# Mutations in a minibinder against a Novosphingobium nucleotidyltransferase

The target was a nucleotidyltransferase family protein from Novosphingobium, possibly a single domain of it.

Target sequence: MTTRLALEATLAAIQPALAAAQQRWWILGSVAVALHGAELHEIRDVDVLLDPHDCPAVFARLGIAVQSGQGDGQFRSEVFQRWDQASLPVEMFAGFKLCEQGVWHELLPQSRMPVQAGAVTVYIPERDELIAMLQRFGRPKDLLRIAALSPSGQFPSRPGSA

Starting minibinder, 69 residues: MELPRSVRRAQVEAIREMLRDGSGPSSRFARMMHRRFGVDPDDLRAIADDDAALEDFMSRLERASDDSF

The two are predicted to dock like this:
Amino acid sequence: MTTRLALEATLAAIQPALAAAQQRWWILGSVAVALHGAELHEIRDVDVLLDPHDCPAVFARLGIAVQSGQGDGQFRSEVFQRWDQASLPVEMFAGFKLCEQGVWHELLPQSRMPVQAGAVTVYIPERDELIAMLQRFGRPKDLLRIAALSPSGQFPSRPGSA
Amino acid sequence: MELPRSVRRAQVEAIREMLRDGSGPSSRFARMMHRRFGVDPDDLRAIADDDAALEDFMSRLERASDDSF
């Protein structure tokens, strides 16, 4: 799978810089959905949520500057930077916020699970929390991502079960 | 290529289940659907129960999606 290989190569390329982080970080976006085993049409980038405190050390390892975030009417971050030197672009953001009914809320996952992706371990929210986040986002892609995460017959059979 | 047929069919059924489980004017899902998609809370079940409407809704989601964050 060319897309899966590009994803794994990208994660392997960024992981040494993420190892400089002292606080929790997560893969979010379409990659987090795919890492739960869901099938999606396309993955075009890797989204990483960092603690703002970790951005100087992580970005220094990548040779890029810390940059103030921007946003739109729904999402905002204090820090945002793009790293284009891997197979897929990596978008890193910190101080992530969601606008709900005109009010900005900090968006920080409460759960975190390790996932082996090729040669590296990365972290994603647990499935139920990711679904709840996507419900709050409510865009067409978010509904499709929830559908892709649905447990309808998606669990593997238990070893040795009769 | 697009999703395999069986995968897409399972996702369509997941959408149906979400619309059925989220029906009712007081649910958080129904309020999100109204806010984001303009769907009246009372119409959620009608979409779920009509295969042509459900397929149309699924297709509209697919056309409106991009893979940014």

The site centered on a target helix bearing Pro140, Lys141, Leu143, Leu144 and Ala147, with a neighboring loop bearing Glu39 and His41. All structures were predicted, and the binding outcomes were computed from them, not measured. Each mutant was made from, and compared with, the best design so far, called the template.

## Met1Arg and Gln11Arg

Met1Arg with Gln11Arg was predicted to improve binding. Arg1 added a backbone hydrogen bond to target His41, where methionine had no stable contact. In helix 1, Arg11 preserved glutamine's hydrogen bond to the target Glu39 backbone and its packing on Ala147 and Ala148. Added positive charge may have suited this acidic loop, although neither mutation was tested alone. The mutant became the template.

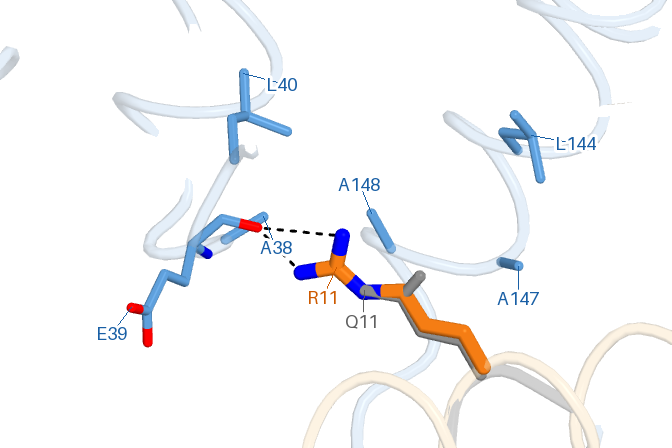
Gln11Arg near target Glu39, Ala147 and Ala148, with the old side chain gray, the new one orange and target residues blue. These views use one predicted model apiece and draw its polar contacts as dashes; the discussion ignores those that don't recur across predictions.

## Gly24Arg and Ser68Glu

Gly24Arg with Ser68Glu made the modelled binding worse. Loop residue 24 remained unengaged, while Glu68, in the tail, traded serine's hydrogen bonds to target Lys141 and Arg145 for a salt bridge with Lys141. The binder shifted, and its Arg36 lost hydrogen bonds to target Gln74 and Phe137, possibly outweighing the new charge pair. The template was retained.

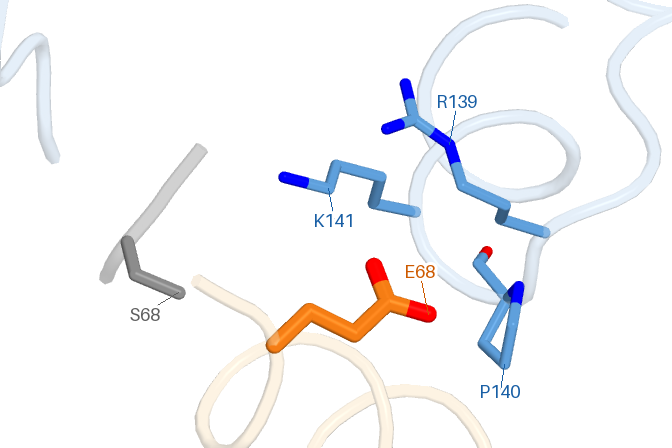
Ser68Glu near target Pro140 and Lys141, with the old binder overlaid on the new pose.

## Leu3Phe and Met33Leu

When Leu3Phe and Met33Leu were introduced, the predicted affinity was about the same. Leu3 had lain along target Glu39, Leu40 and His41, whereas phenylalanine reached only His41. In helix 2, residue 33 lost a marginal contact with target Leu143. Gains and losses elsewhere along that helix may have balanced, and the template stayed.

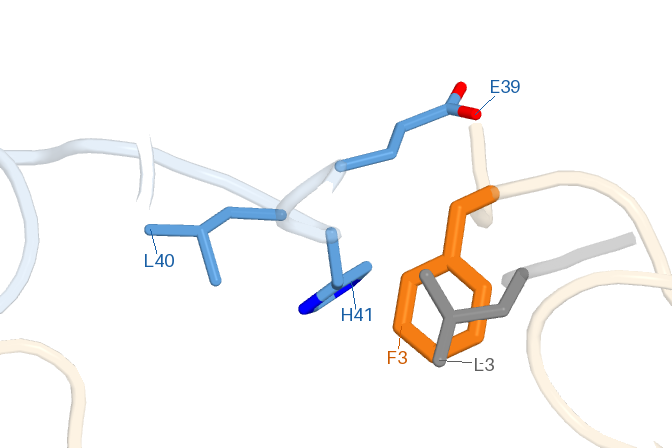
Leu3Phe beside target Glu39, Leu40 and His41.

## Arg1Tyr, Glu13Ile, Ala14Glu and Ile15Arg

With Arg1Tyr, Glu13Ile, Ala14Glu and Ile15Arg in place, the binder was expected to bind far more loosely. No reliable complex emerged, and the mutant was discarded. Ala14 and Ile15 had both rested on target Ala147, with Ile15 also on Leu143. Placing charges against this nonpolar patch was a plausible cause.

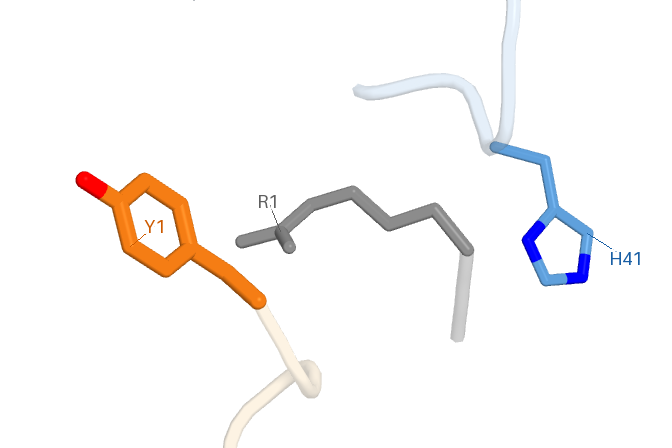
Arg1Tyr near target His41, with the mutant overlaid on the template's pose.

## Phe29Ile, Ser65Ala and Ser68Glu

Phe29Ile, Ser65Ala and Ser68Glu together improved predicted binding. In a shifted pose, Ile29 of helix 2 packed against target Gly138 and Leu143, where phenylalanine had only grazed Leu143. Ala65, in helix 4, gave up serine's hydrogen bond to target Lys141 but nestled against Pro140 and Lys141. Glu68 made little contact. Binder Ser26 and Arg28 gained hydrogen bonds to the backbone of target Gln135 and Cys99, respectively. Smaller nonpolar side chains may have allowed a closer fit. This mutant became the template.

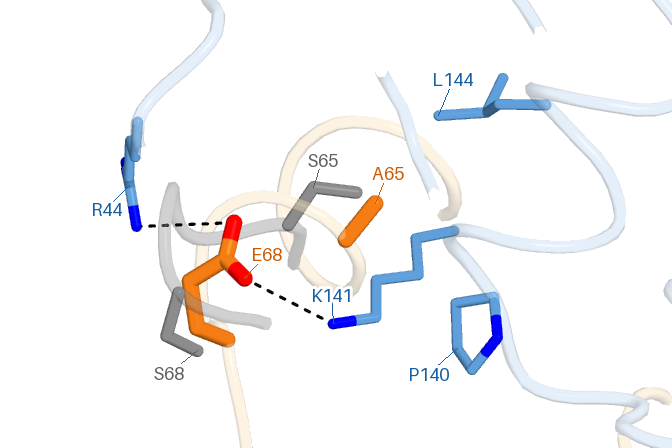
Ser68Glu and Ser65Ala near target Arg44, Pro140 and Lys141, with the old binder overlaid on the new pose.

## Leu3Phe, Ala14Tyr, Arg28Leu and Glu68Thr

Leu3Phe, Ala14Tyr, Arg28Leu and Glu68Thr made computed binding far worse, leaving the complex uncertain. Tyrosine may have been too bulky for alanine's place against target Ala147, and leucine could not reproduce an arginine side-chain hydrogen bond to target Cys99. Leu3Phe, tolerated earlier, was a less likely cause. None was carried forward.

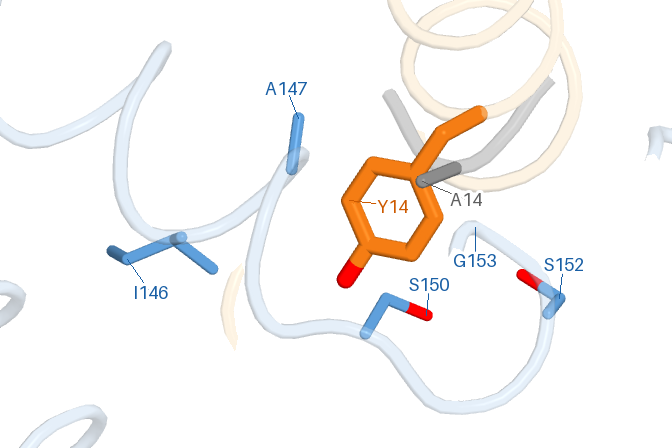
Ala14Tyr near target Ile146, Ala147 and Ser150.

## Glu2Leu, Leu61Tyr and Ala65Met

When Glu2Leu, Leu61Tyr and Ala65Met were introduced, the modelled complex was far weaker. In helix 4, Tyr61 kept target Pro140 and Leu144 but lost Leu143, and Met65 moved from Pro140 and Lys141 to Leu144 and Arg145. Leu2 was unengaged. The larger helix 4 side chains may have displaced the binder, which lost its hydrogen bonds to target Gln135 and Cys99. The template was kept.

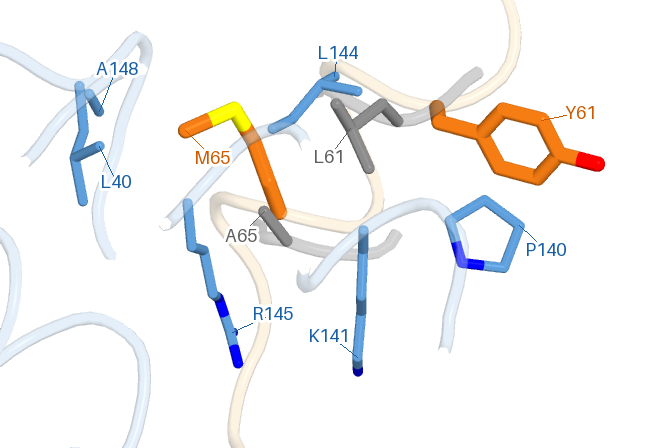
Ala65Met and Leu61Tyr near target Pro140, Leu144 and Arg145, with the old binder overlaid on the new pose.

## Leu3Arg, Ala10Ile, Arg11Phe and Glu68Tyr

Carrying Leu3Arg, Ala10Ile, Arg11Phe and Glu68Tyr, the binder was predicted to bind much more loosely. It could not be placed reliably and was dropped. Ala10 and Glu68 had been peripheral, but Leu3 and Arg11 had both engaged the target's Glu39 loop. A rigid ring at position 11 may have fitted poorly against target Ala147 and Ala148, though the cause was unresolved.

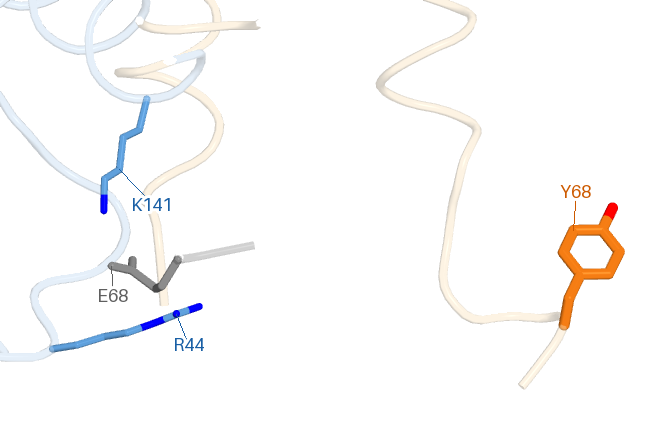
Glu68Tyr near target Arg44 and Lys141, with the mutant overlaid on the template's pose.

## Arg1Ser, Ala10Ser, Arg11Leu and Arg36Gln

Arg1Ser, Ala10Ser, Arg11Leu and Arg36Gln did not appreciably move predicted binding. Leu11 lost the hydrogen bond to target Glu39 but added packing on Leu40 and Leu144, suggesting that nonpolar contact could compensate. Gln36 lay against target Pro140 as arginine had, and both serines were peripheral. The template was unchanged.

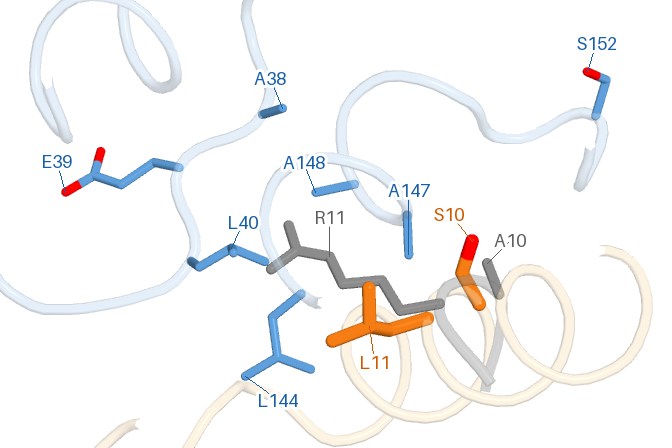
Arg11Leu and Ala10Ser near target Leu40, Leu144, Ala148 and Ser152.

## Leu3Met, Glu13Arg, Ile15Met and Phe37Tyr

Leu3Met, Glu13Arg, Ile15Met and Phe37Tyr made modelled binding far worse. Met3 largely left the target's Glu39 loop, Arg13 was unengaged, and Met15 moved from target Ala147 to Leu143. Previously without stable contact, residue 37 now hydrogen-bonded to the target Gly138 backbone. The pose shifted, however, and losing the bonds to target Gln135 and Cys99 may have cost more. The mutant was set aside.

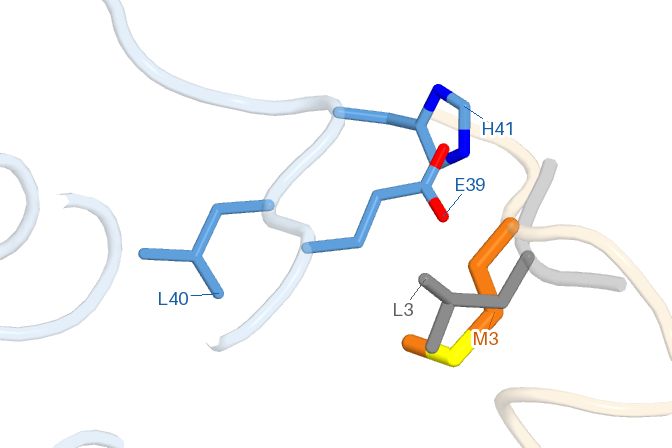
Leu3Met beside target Glu39, Leu40 and His41.

## Glu17Val, Gly24Arg, Pro25Leu and Arg36Gln

When Glu17Val, Gly24Arg, Pro25Leu and Arg36Gln were introduced, the predicted complex was tighter. Positions 17, 24 and 25 had all lacked stable contacts. Val17 now packed on target Gly153, while Arg24 lay against Phe155 and hydrogen-bonded to its backbone and to Gln135. Leu25 made light contact, and Gln36 stayed on target Pro140. The interface thus extended along the target's C-terminal loop. Arg24 had been unengaged in an earlier mutant, so its contribution probably depended on the pose or its neighbors. This mutant became the template.

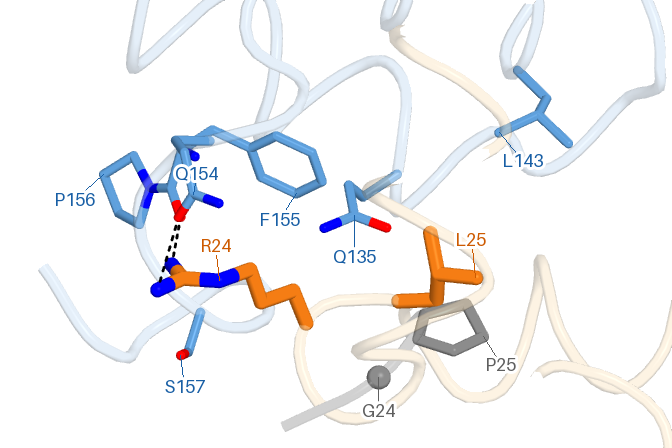
Gly24Arg and Pro25Leu near target Gln135, Leu143 and Phe155.

## Arg1Glu, Glu2Asp, Pro4His and Ala65Lys

With Arg1Glu, Glu2Asp, Pro4His and Ala65Lys, the binder was expected to bind more loosely. Glu1 removed a like-charge pairing with target Arg44, but neither it nor Asp2 made stable contact, and His4 lost proline's packing on target Glu39. Lys65 lost alanine's contacts with target Pro140 and Lys141, perhaps through bulk or charge repulsion. The template was retained.

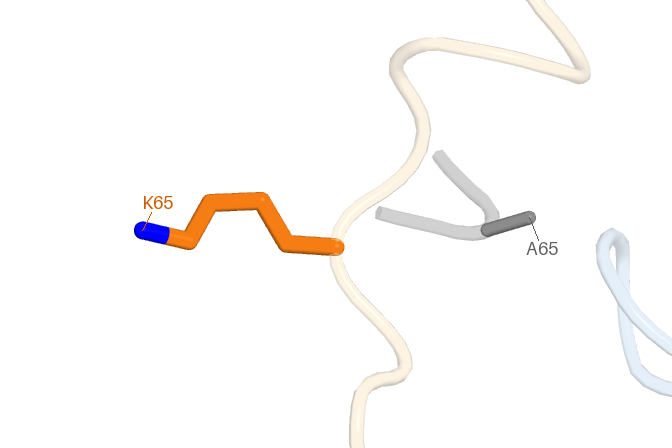
Ala65Lys, with the old binder overlaid on the new pose and no target residue near enough to draw.

## Arg1His and Gln36Phe

Arg1His with Gln36Phe left computed binding essentially unchanged. His1 replaced the like-charge pairing with a hydrogen bond to the target His41 backbone, and Phe36 packed on target Pro140 as glutamine had. The contacts did not explain why the new bond brought no benefit. Neither mutation was kept.

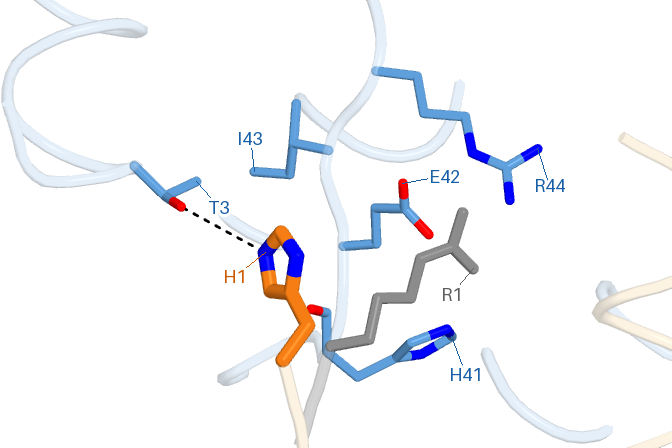
Arg1His near target His41, Glu42 and Arg44.

## Arg1Met and Met18Ile

Arg1Met with Met18Ile made little difference to predicted binding. Met1 only brushed target His41. In helix 1, Ile18 lost target Ile146 but kept Ala147, Gly153 and Phe155, apparently covering enough of this nonpolar patch. The template stayed.

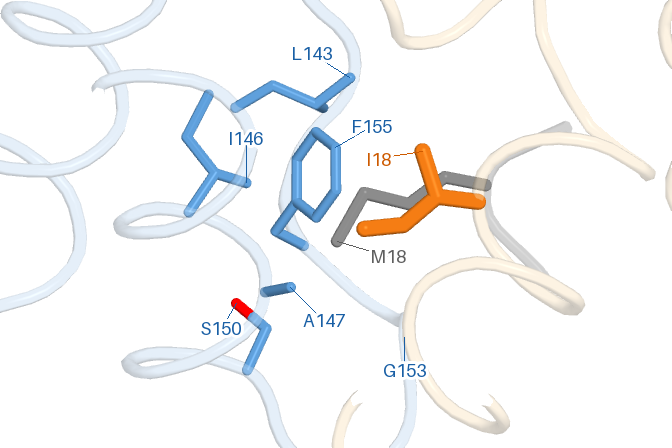
Met18Ile near target Ile146, Ala147, Gly153 and Phe155.

## Glu2Tyr, Arg24Lys, Ser26Gly and Glu62Thr

When Glu2Tyr, Arg24Lys, Ser26Gly and Glu62Thr were introduced, the modelled affinity was about the same. Lys24 lost the hydrogen bond to target Phe155 but still packed there and bonded to Gln135 through its own backbone. Gly26 lost serine's bonds to target Gln135, perhaps offset by a new one from the binder's Leu25 backbone. Thr62 loosened its contact with target Leu144, and Tyr2 remained peripheral. None was carried forward.

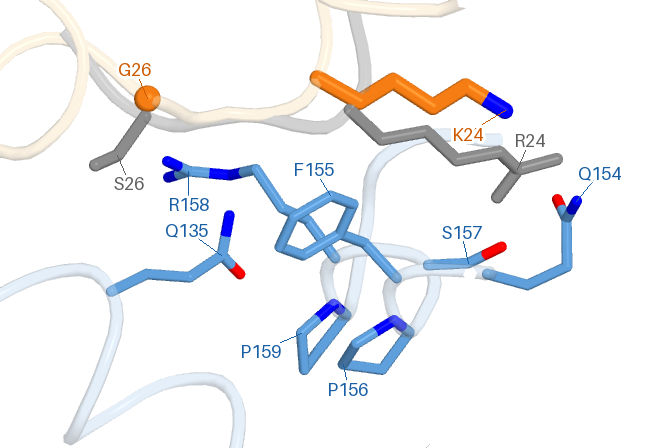
Arg24Lys and Ser26Gly near target Gln135 and Phe155.

## Glu2Pro, Met18Leu and Phe69Ser

With Glu2Pro, Met18Leu and Phe69Ser in place, the binder was predicted to bind much as before. Leu18 lost target Gly153 but retained Ile146, Ala147 and Phe155, again suggesting tolerance of aliphatic replacements. Positions 2 and 69 had little contact before or after. The template was kept.

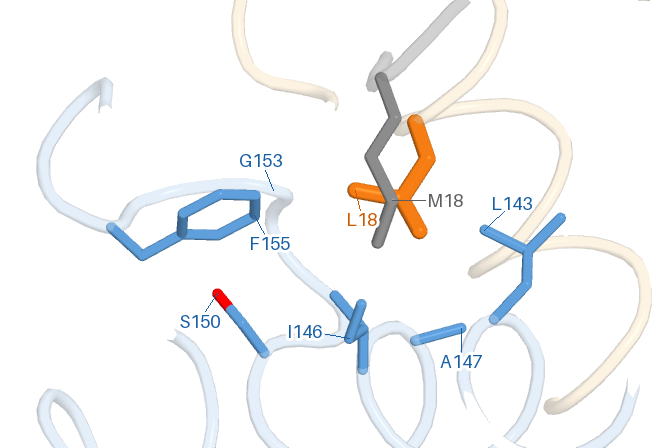
Met18Leu near target Ile146, Ala147 and Phe155.

## Final design and target preferences

The best design combined Met1Arg, Gln11Arg, Glu17Val, Gly24Arg, Pro25Leu, Phe29Ile, Arg36Gln, Ser65Ala and Ser68Glu. It was predicted to bind far better than the starting design, with a confidently modelled interface.

Final sequence: RELPRSVRRARVEAIRVMLRDGSRLSSRIARMMHRQFGVDPDDLRAIADDDAALEDFMSRLERAADDEF

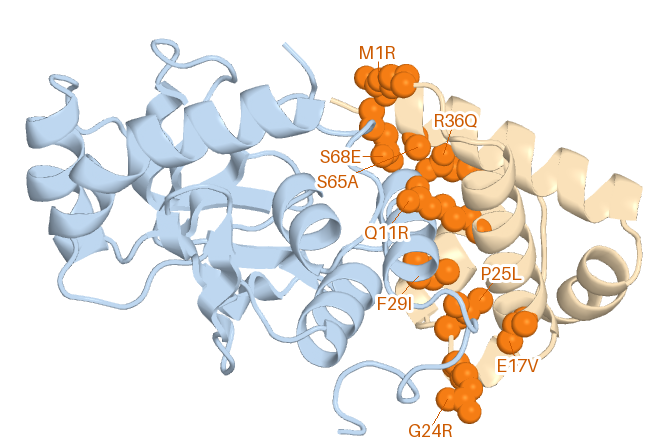
The final complex, with the target pale blue, the binder pale orange and side chains differing from the start as orange spheres.

Because mutations came in groups, individual preferences remained inferences. The predictions favored close nonpolar packing along the target helix. Binder Ile29, Met32, Phe57, Met58, Leu61 and a small Ala65 covered target Pro140, Leu143 and Leu144, while Ala14, Ile15 and an aliphatic residue at 18 covered target Ala147.

At the edges, the predictions favored a long basic side chain at binder position 24 against target Phe155, hydrogen bonds from binder positions 24 to 28 to target Gln135 and Cys99, and arginine or leucine at binder position 11. Binder positions 1, 2 and 36 tolerated varied side chains. The changes to avoid, as modelled, were charge or bulk at binder positions 14 and 15, larger side chains at 61 and 65, and new polar contacts gained at the expense of existing ones.